Engineer: A methionine sits between a glutamine and a lysine in a loop of our target, a YbjN domain-containing protein from Prevotella.

The target sequence is MDKRSMVISVLEDMGYQPRVDSDGDVLFRFQMKHLYVLATQQEETPFLVVMLPQFYEMSEGEEIKVLTLCNKLTREVRLAKIYIDTNLTEVTASCEFFYSDEASLRLQLEHSLVILGRVRSAFRQALVEFEE

The starting minibinder, 76 residues long, is QSIIERLKSGPEMEAVMQVVEELREGPPPNATPEQLEVAAEYLDEIANGDPEVLEARGFDAEDVAEARELVERLRR

Analyst: Nothing here is measured in a lab: structures and outcomes alike come from computed predictions. The starting design has no reliable placement on the target.

Engineer: Is a binder with aspartate in place of Glu14 and methionine in place of Arg24 likely to gain or lose affinity?

Analyst: Likely neither. These first-helix edits shorten an acid and remove a positive charge, but the placement stays uncertain. The start remains the running best.

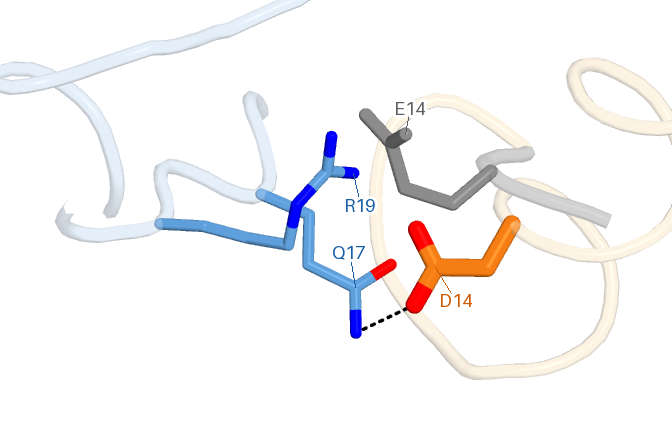
Aspartate in place of Glu14, overlaid near target Gln17 and Arg19, with the old side chain gray, the new orange and the target blue. These views use one predicted model apiece and draw its polar contacts as dashes; the text counts only contacts that most of the models share.

Engineer: How would alanine in place of Ser9 and asparagine in place of Ile46 fare against the running best?

Analyst: Likely worse, so both are dropped. A loop loses a hydroxyl and the second helix a hydrophobic side chain, but there are no dependable contacts to explain the decline.

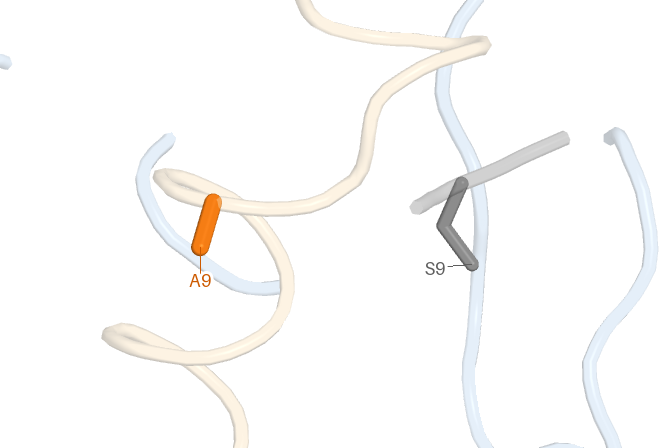
Alanine in place of Ser9, overlaid, with no target residue close enough to draw.

Engineer: Can arginine in place of Met13, aspartate in place of Glu21 and leucine in place of Phe59 be regarded as beneficial?

Analyst: Yes, as predicted, and this becomes the running best. A credible interface appears. On the first helix, Arg13 hydrogen-bonds to the backbone of target Arg29 and Gln31, while Asp21 forms a salt bridge with target Arg29. Leu59, in a binder loop, rests against target Gln31 and Met32. The three edits share the credit.

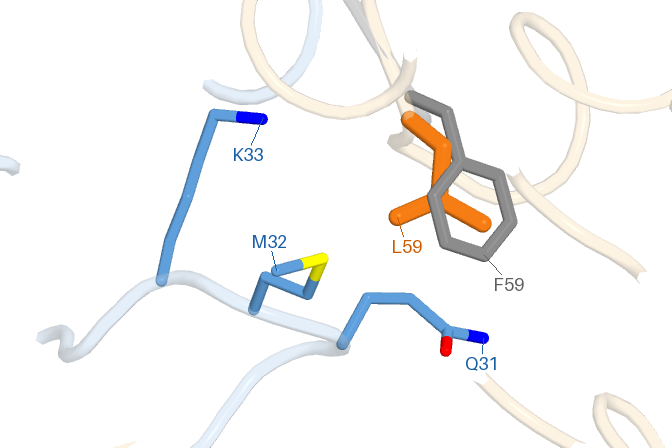
Leucine in place of Phe59, with target Gln31, Met32 and Lys33.

Engineer: Should I expect aspartate in place of Met17 to boost binding?

Analyst: Yes, a boost is likely, and the edit is kept. Met17, on the first helix, only lies against target Arg29; aspartate adds a salt bridge. That pairing presumably outweighs the costs: binder Arg13 loses its bond to that arginine's backbone and nears its positive charge, and binder Glu66 leaves target Met32.

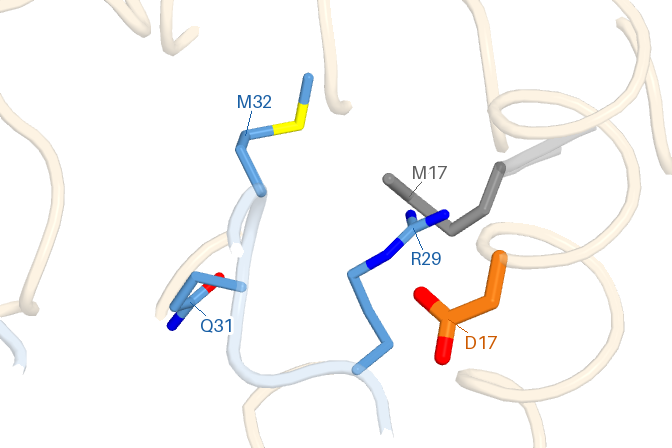
Aspartate in place of Met17, with target Arg29, Gln31 and Met32.

Engineer: With glutamine in place of Glu55, would you call the binder stronger or weaker?

Analyst: Neither; predicted binding is comparable, and the running best stands. This third-helix residue trades a hydrogen bond to target Ser121 for one to the backbone of target Gly117, plus contact with target Arg118. It looks like an even exchange.

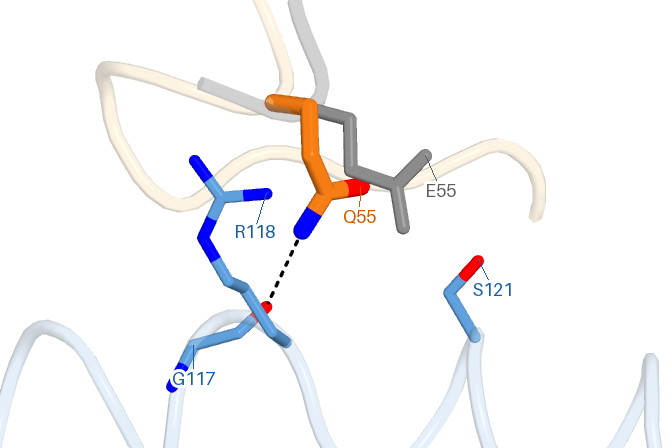
Glutamine in place of Glu55, with target Gly117, Arg118 and Ser121.

Engineer: I only have budget for variants that improve binding. Does valine in place of Ile46, with glutamine in place of Glu55, qualify?

Analyst: It qualifies; predicted binding goes up, and both carry forward. Gln55 makes the same exchange as before, which points to the smaller valine, at least in this pairing. Val46 touches target Met32 just as isoleucine does, so the benefit may be a subtle reseating. Binder Lys8, Gly10 and Glu66 gain contacts with target Tyr16, Gln17 and Met32 respectively, while binder Val20 leaves that methionine.

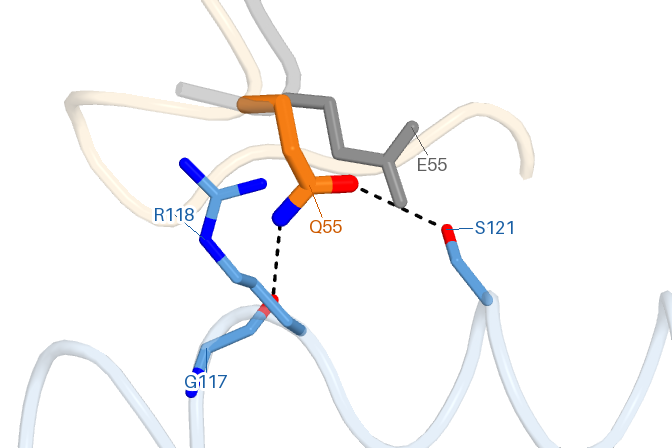
Glutamine in place of Glu55, with target Gly117, Arg118 and Ser121.

Engineer: Would glutamine in place of Arg24 and arginine in place of Pro27 gain or lose affinity?

Analyst: Likely gain, giving a new running best. Arg24 crowds target Arg29 with a like charge. Neutral glutamine hydrogen-bonds to it instead and keeps the bond to the target's Met32 backbone. Binder Val20 now meets both residues and Asp21 bonds to target His34, though Ile4 and Lys8 lose contacts. Relieved repulsion is a plausible cause, but the loop edit at 27, which has no lasting target contact, could also contribute.

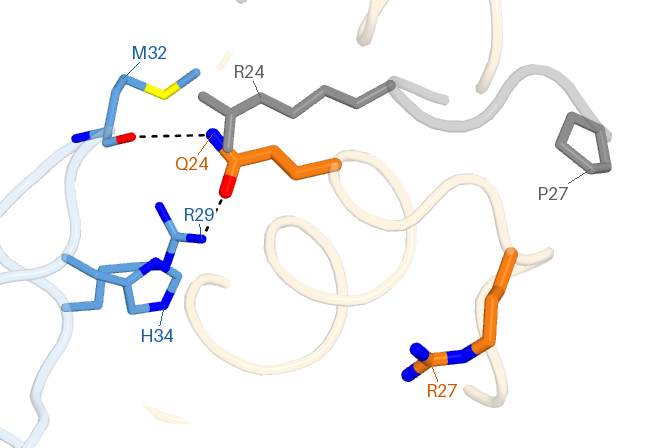
Glutamine in place of Arg24 and arginine in place of Pro27, with target Arg29, Met32 and His34.

Engineer: Were the binder to carry glutamate in place of Gln55 and phenylalanine in place of Leu59, how would it fare?

Analyst: Likely far worse, so the running best stays. Either residue at 55 now only grazes the target. Phe59 still meets target Gln31 and Met32, but binder Tyr42 loses its hold on both. The bulkier ring may displace it, though the edits aren't separated.

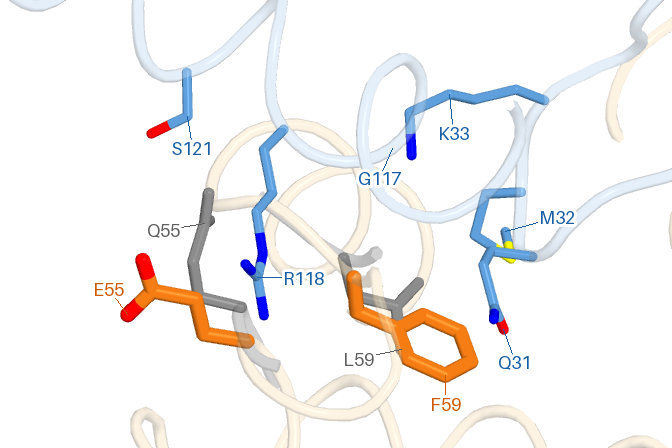
Phenylalanine in place of Leu59 and glutamate in place of Gln55, with target Gln31, Met32, Lys33 and Arg118.

Engineer: Are glutamine in place of Arg13 and aspartate in place of Glu14 beneficial?

Analyst: No, they are predicted to be detrimental and are discarded. Arg13 by now bonds to the backbone of target Gly15 and lies against target Tyr16; the shorter glutamine only brushes that glycine. Asp14 swaps packing on target Gln17 for a hydrogen bond, apparently without compensating.

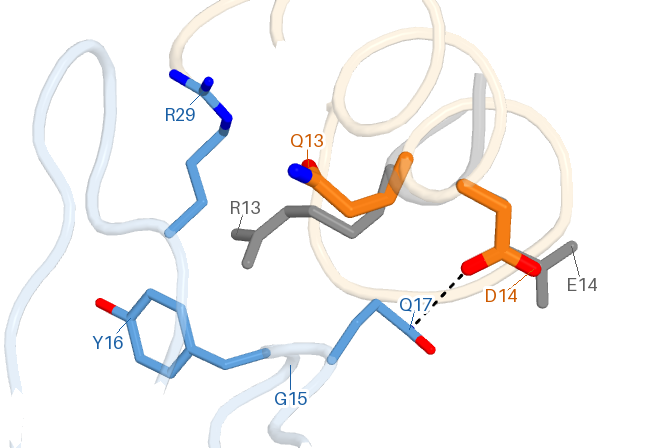
Glutamine in place of Arg13 and aspartate in place of Glu14, with target Gly15, Tyr16 and Gln17.

Engineer: Should I expect a boost from asparagine in place of Asp60?

Analyst: No, expect a steep decline; the loop keeps Asp60. It forms salt bridges with target Lys33 and Arg120, and asparagine, similar in size but uncharged, loses both. Binder Val20, Gly58 and Glu62 also shed contacts. As a lone edit, this is good evidence that the charge matters.

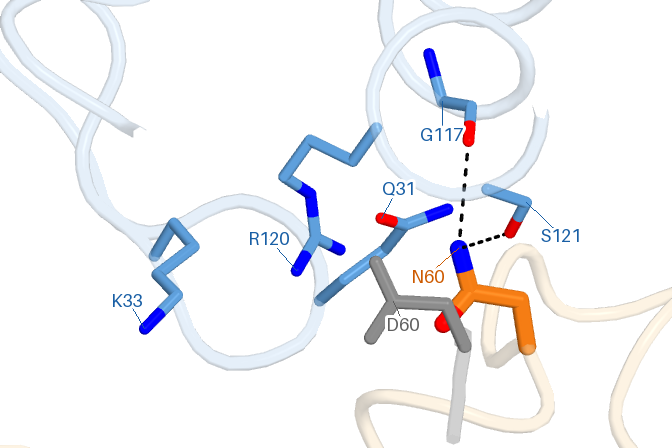
Asparagine in place of Asp60, with target Lys33, Arg120 and Ser121.

Engineer: Would serine in place of Glu62 and asparagine in place of Asp63 make a stronger or weaker binder?

Analyst: Much weaker, by prediction, and neither is kept. On the fourth helix, Glu62 pairs with target Arg120 and Arg124, while Asp63 pairs with target Lys33 and Arg120 and touches Met32. The variant has no trustworthy placement, probably because that positive patch loses two partners.

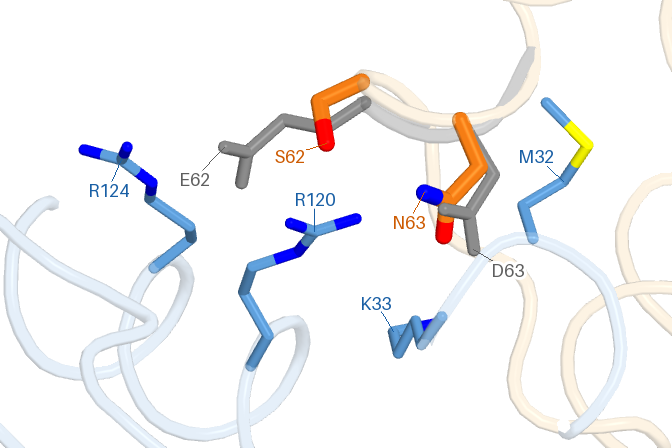
Serine in place of Glu62 and asparagine in place of Asp63, overlaid near target Lys33, Arg120 and Arg124.

Engineer: Does tyrosine in place of Leu70 earn a place in my budget?

Analyst: It doesn't; predicted binding is flat, so leucine stays. The larger ring turns a glancing touch from the fourth helix into packing on target Met32. That methionine already has many partners, so another may add little.

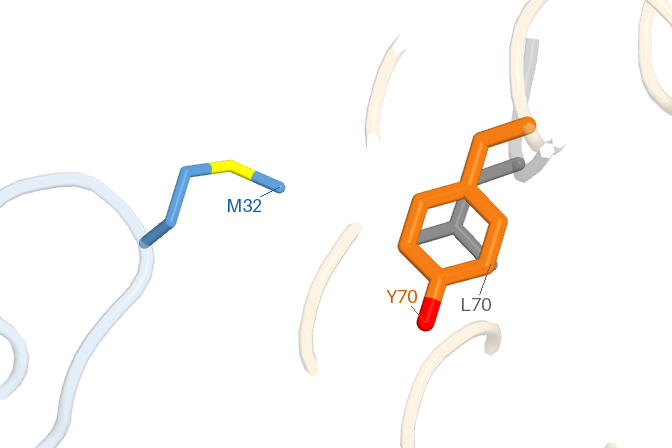
Tyrosine in place of Leu70, with target Met32.

Engineer: Assess glutamine in place of Arg13, glutamate in place of Asp17 and tryptophan in place of Val20.

Analyst: Likely to lose much affinity, so all are dropped. The binder no longer docks convincingly. Besides removing Arg13's reach to target Gly15 and Tyr16, this enlarges two residues lying against target Arg29. Tryptophan may not fit where valine also meets target Met32, but no edit can be singled out.

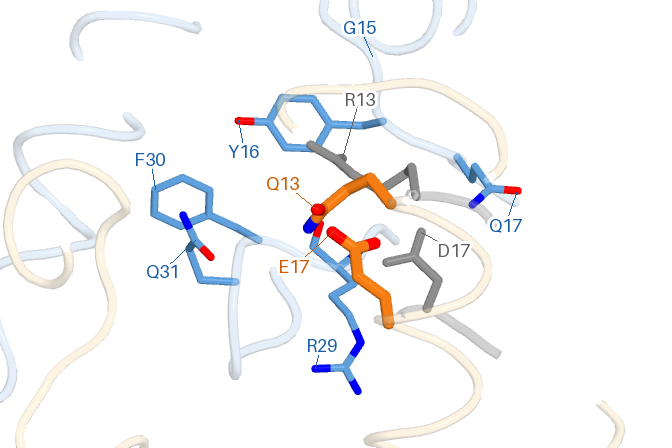
Glutamate in place of Asp17 and glutamine in place of Arg13, overlaid near target Gly15, Tyr16 and Arg29.

Engineer: How would valine in place of Arg13 and leucine in place of Tyr42 compare with the running best?

Analyst: Likely far worse, with uncertain docking, so neither stays. Tyr42, on the second helix, hydrogen-bonds to target Gln31 and packs against target Met32. Neither replacement side chain can hydrogen-bond, so the binder plausibly loses two anchors.

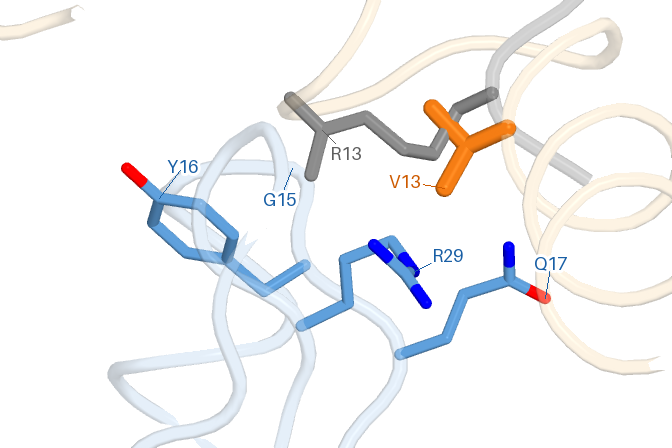
Valine in place of Arg13, overlaid near target Gly15, Tyr16, Gln17 and Arg29.

Engineer: Can valine in place of Ile4, methionine in place of Leu59 and lysine in place of Glu62 be regarded as beneficial?

Analyst: No, they are predicted to be highly detrimental and are set aside. No reliable placement remains. Ile4, near the binder's start, only skims target Gln31, whereas Leu59 nestles against it and Met32. Reversing the charge facing target Arg120 and Arg124 is the likeliest cause, though it isn't isolated.

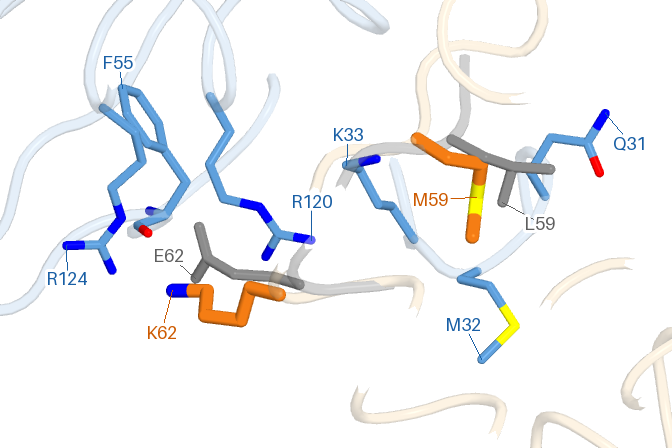
Methionine in place of Leu59 and lysine in place of Glu62, overlaid near target Met32, Arg120 and Arg124.

Engineer: Should I expect alanine in place of both Ile4 and Asp21 to boost binding?

Analyst: No, expect a large decline; the running best stands. Position 4 gives up only a faint contact, but Ala21 loses the salt bridge to target Arg29 and the hydrogen bond to target His34, probably the greater cost. Binder Tyr42 also leaves target Met32, while Arg13 gains packing on target Gly15.

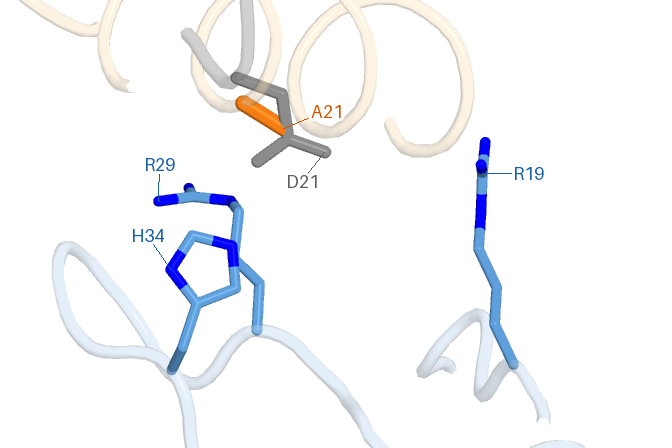
Alanine in place of Asp21, with target Arg19, Arg29 and His34.

Engineer: With alanine in place of Gln24 and leucine in place of Tyr42, is the binder stronger or weaker?

Analyst: Much weaker in prediction, with no dependable placement, so both are rejected. The new side chains cannot supply Gln24's hydrogen bonds to target Arg29 and the Met32 backbone, or Tyr42's to target Gln31. Both variants with Leu42 fare badly, but each includes another edit.

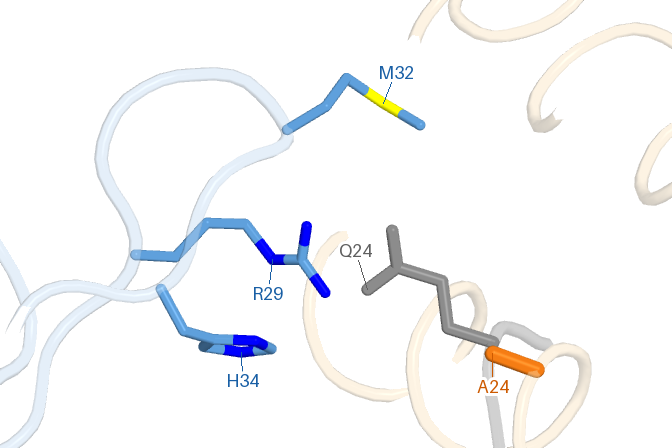
Alanine in place of Gln24, overlaid near target Arg29, Met32 and His34.

Engineer: Which design is best overall?

Analyst: The variant that introduces Gln24 and Arg27, also carrying Arg13, Asp17, Asp21, Val46, Gln55 and Leu59. It has a confidently modelled interface and is predicted to bind far better than the start.

Its sequence is QSIIERLKSGPEREAVDQVVDELQEGRPPNATPEQLEVAAEYLDEVANGDPEVLQARGLDAEDVAEARELVERLRR

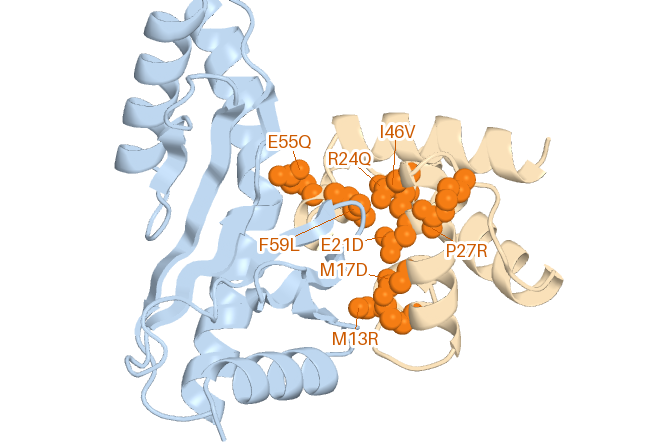
The final complex, with the target pale blue, the binder pale orange and side chains that differ from the start as orange spheres.

Engineer: What does this target want from a binder?

Analyst: The predictions favor acids at binder positions 60, 62 and 63, facing target Lys33, Arg120 and Arg124, with the clearest evidence for Asp60. Around target Arg29, they favor aspartates at 17 and 21 and a neutral hydrogen-bonding glutamine at 24. Target Met32 suits a surround of binder Val20, Tyr42, Leu43 and Leu59, with the tyrosine also bonding to target Gln31. A long arginine at 13 reaches target Gly15 and Tyr16.

Going by the predictions, avoid neutralizing or reversing the acids at 21, 60, 62 and 63. More tentatively, since those edits come in groups, avoid positive charge at 24, bulky rings at 20 or 59, and shorter side chains at 13 or 42.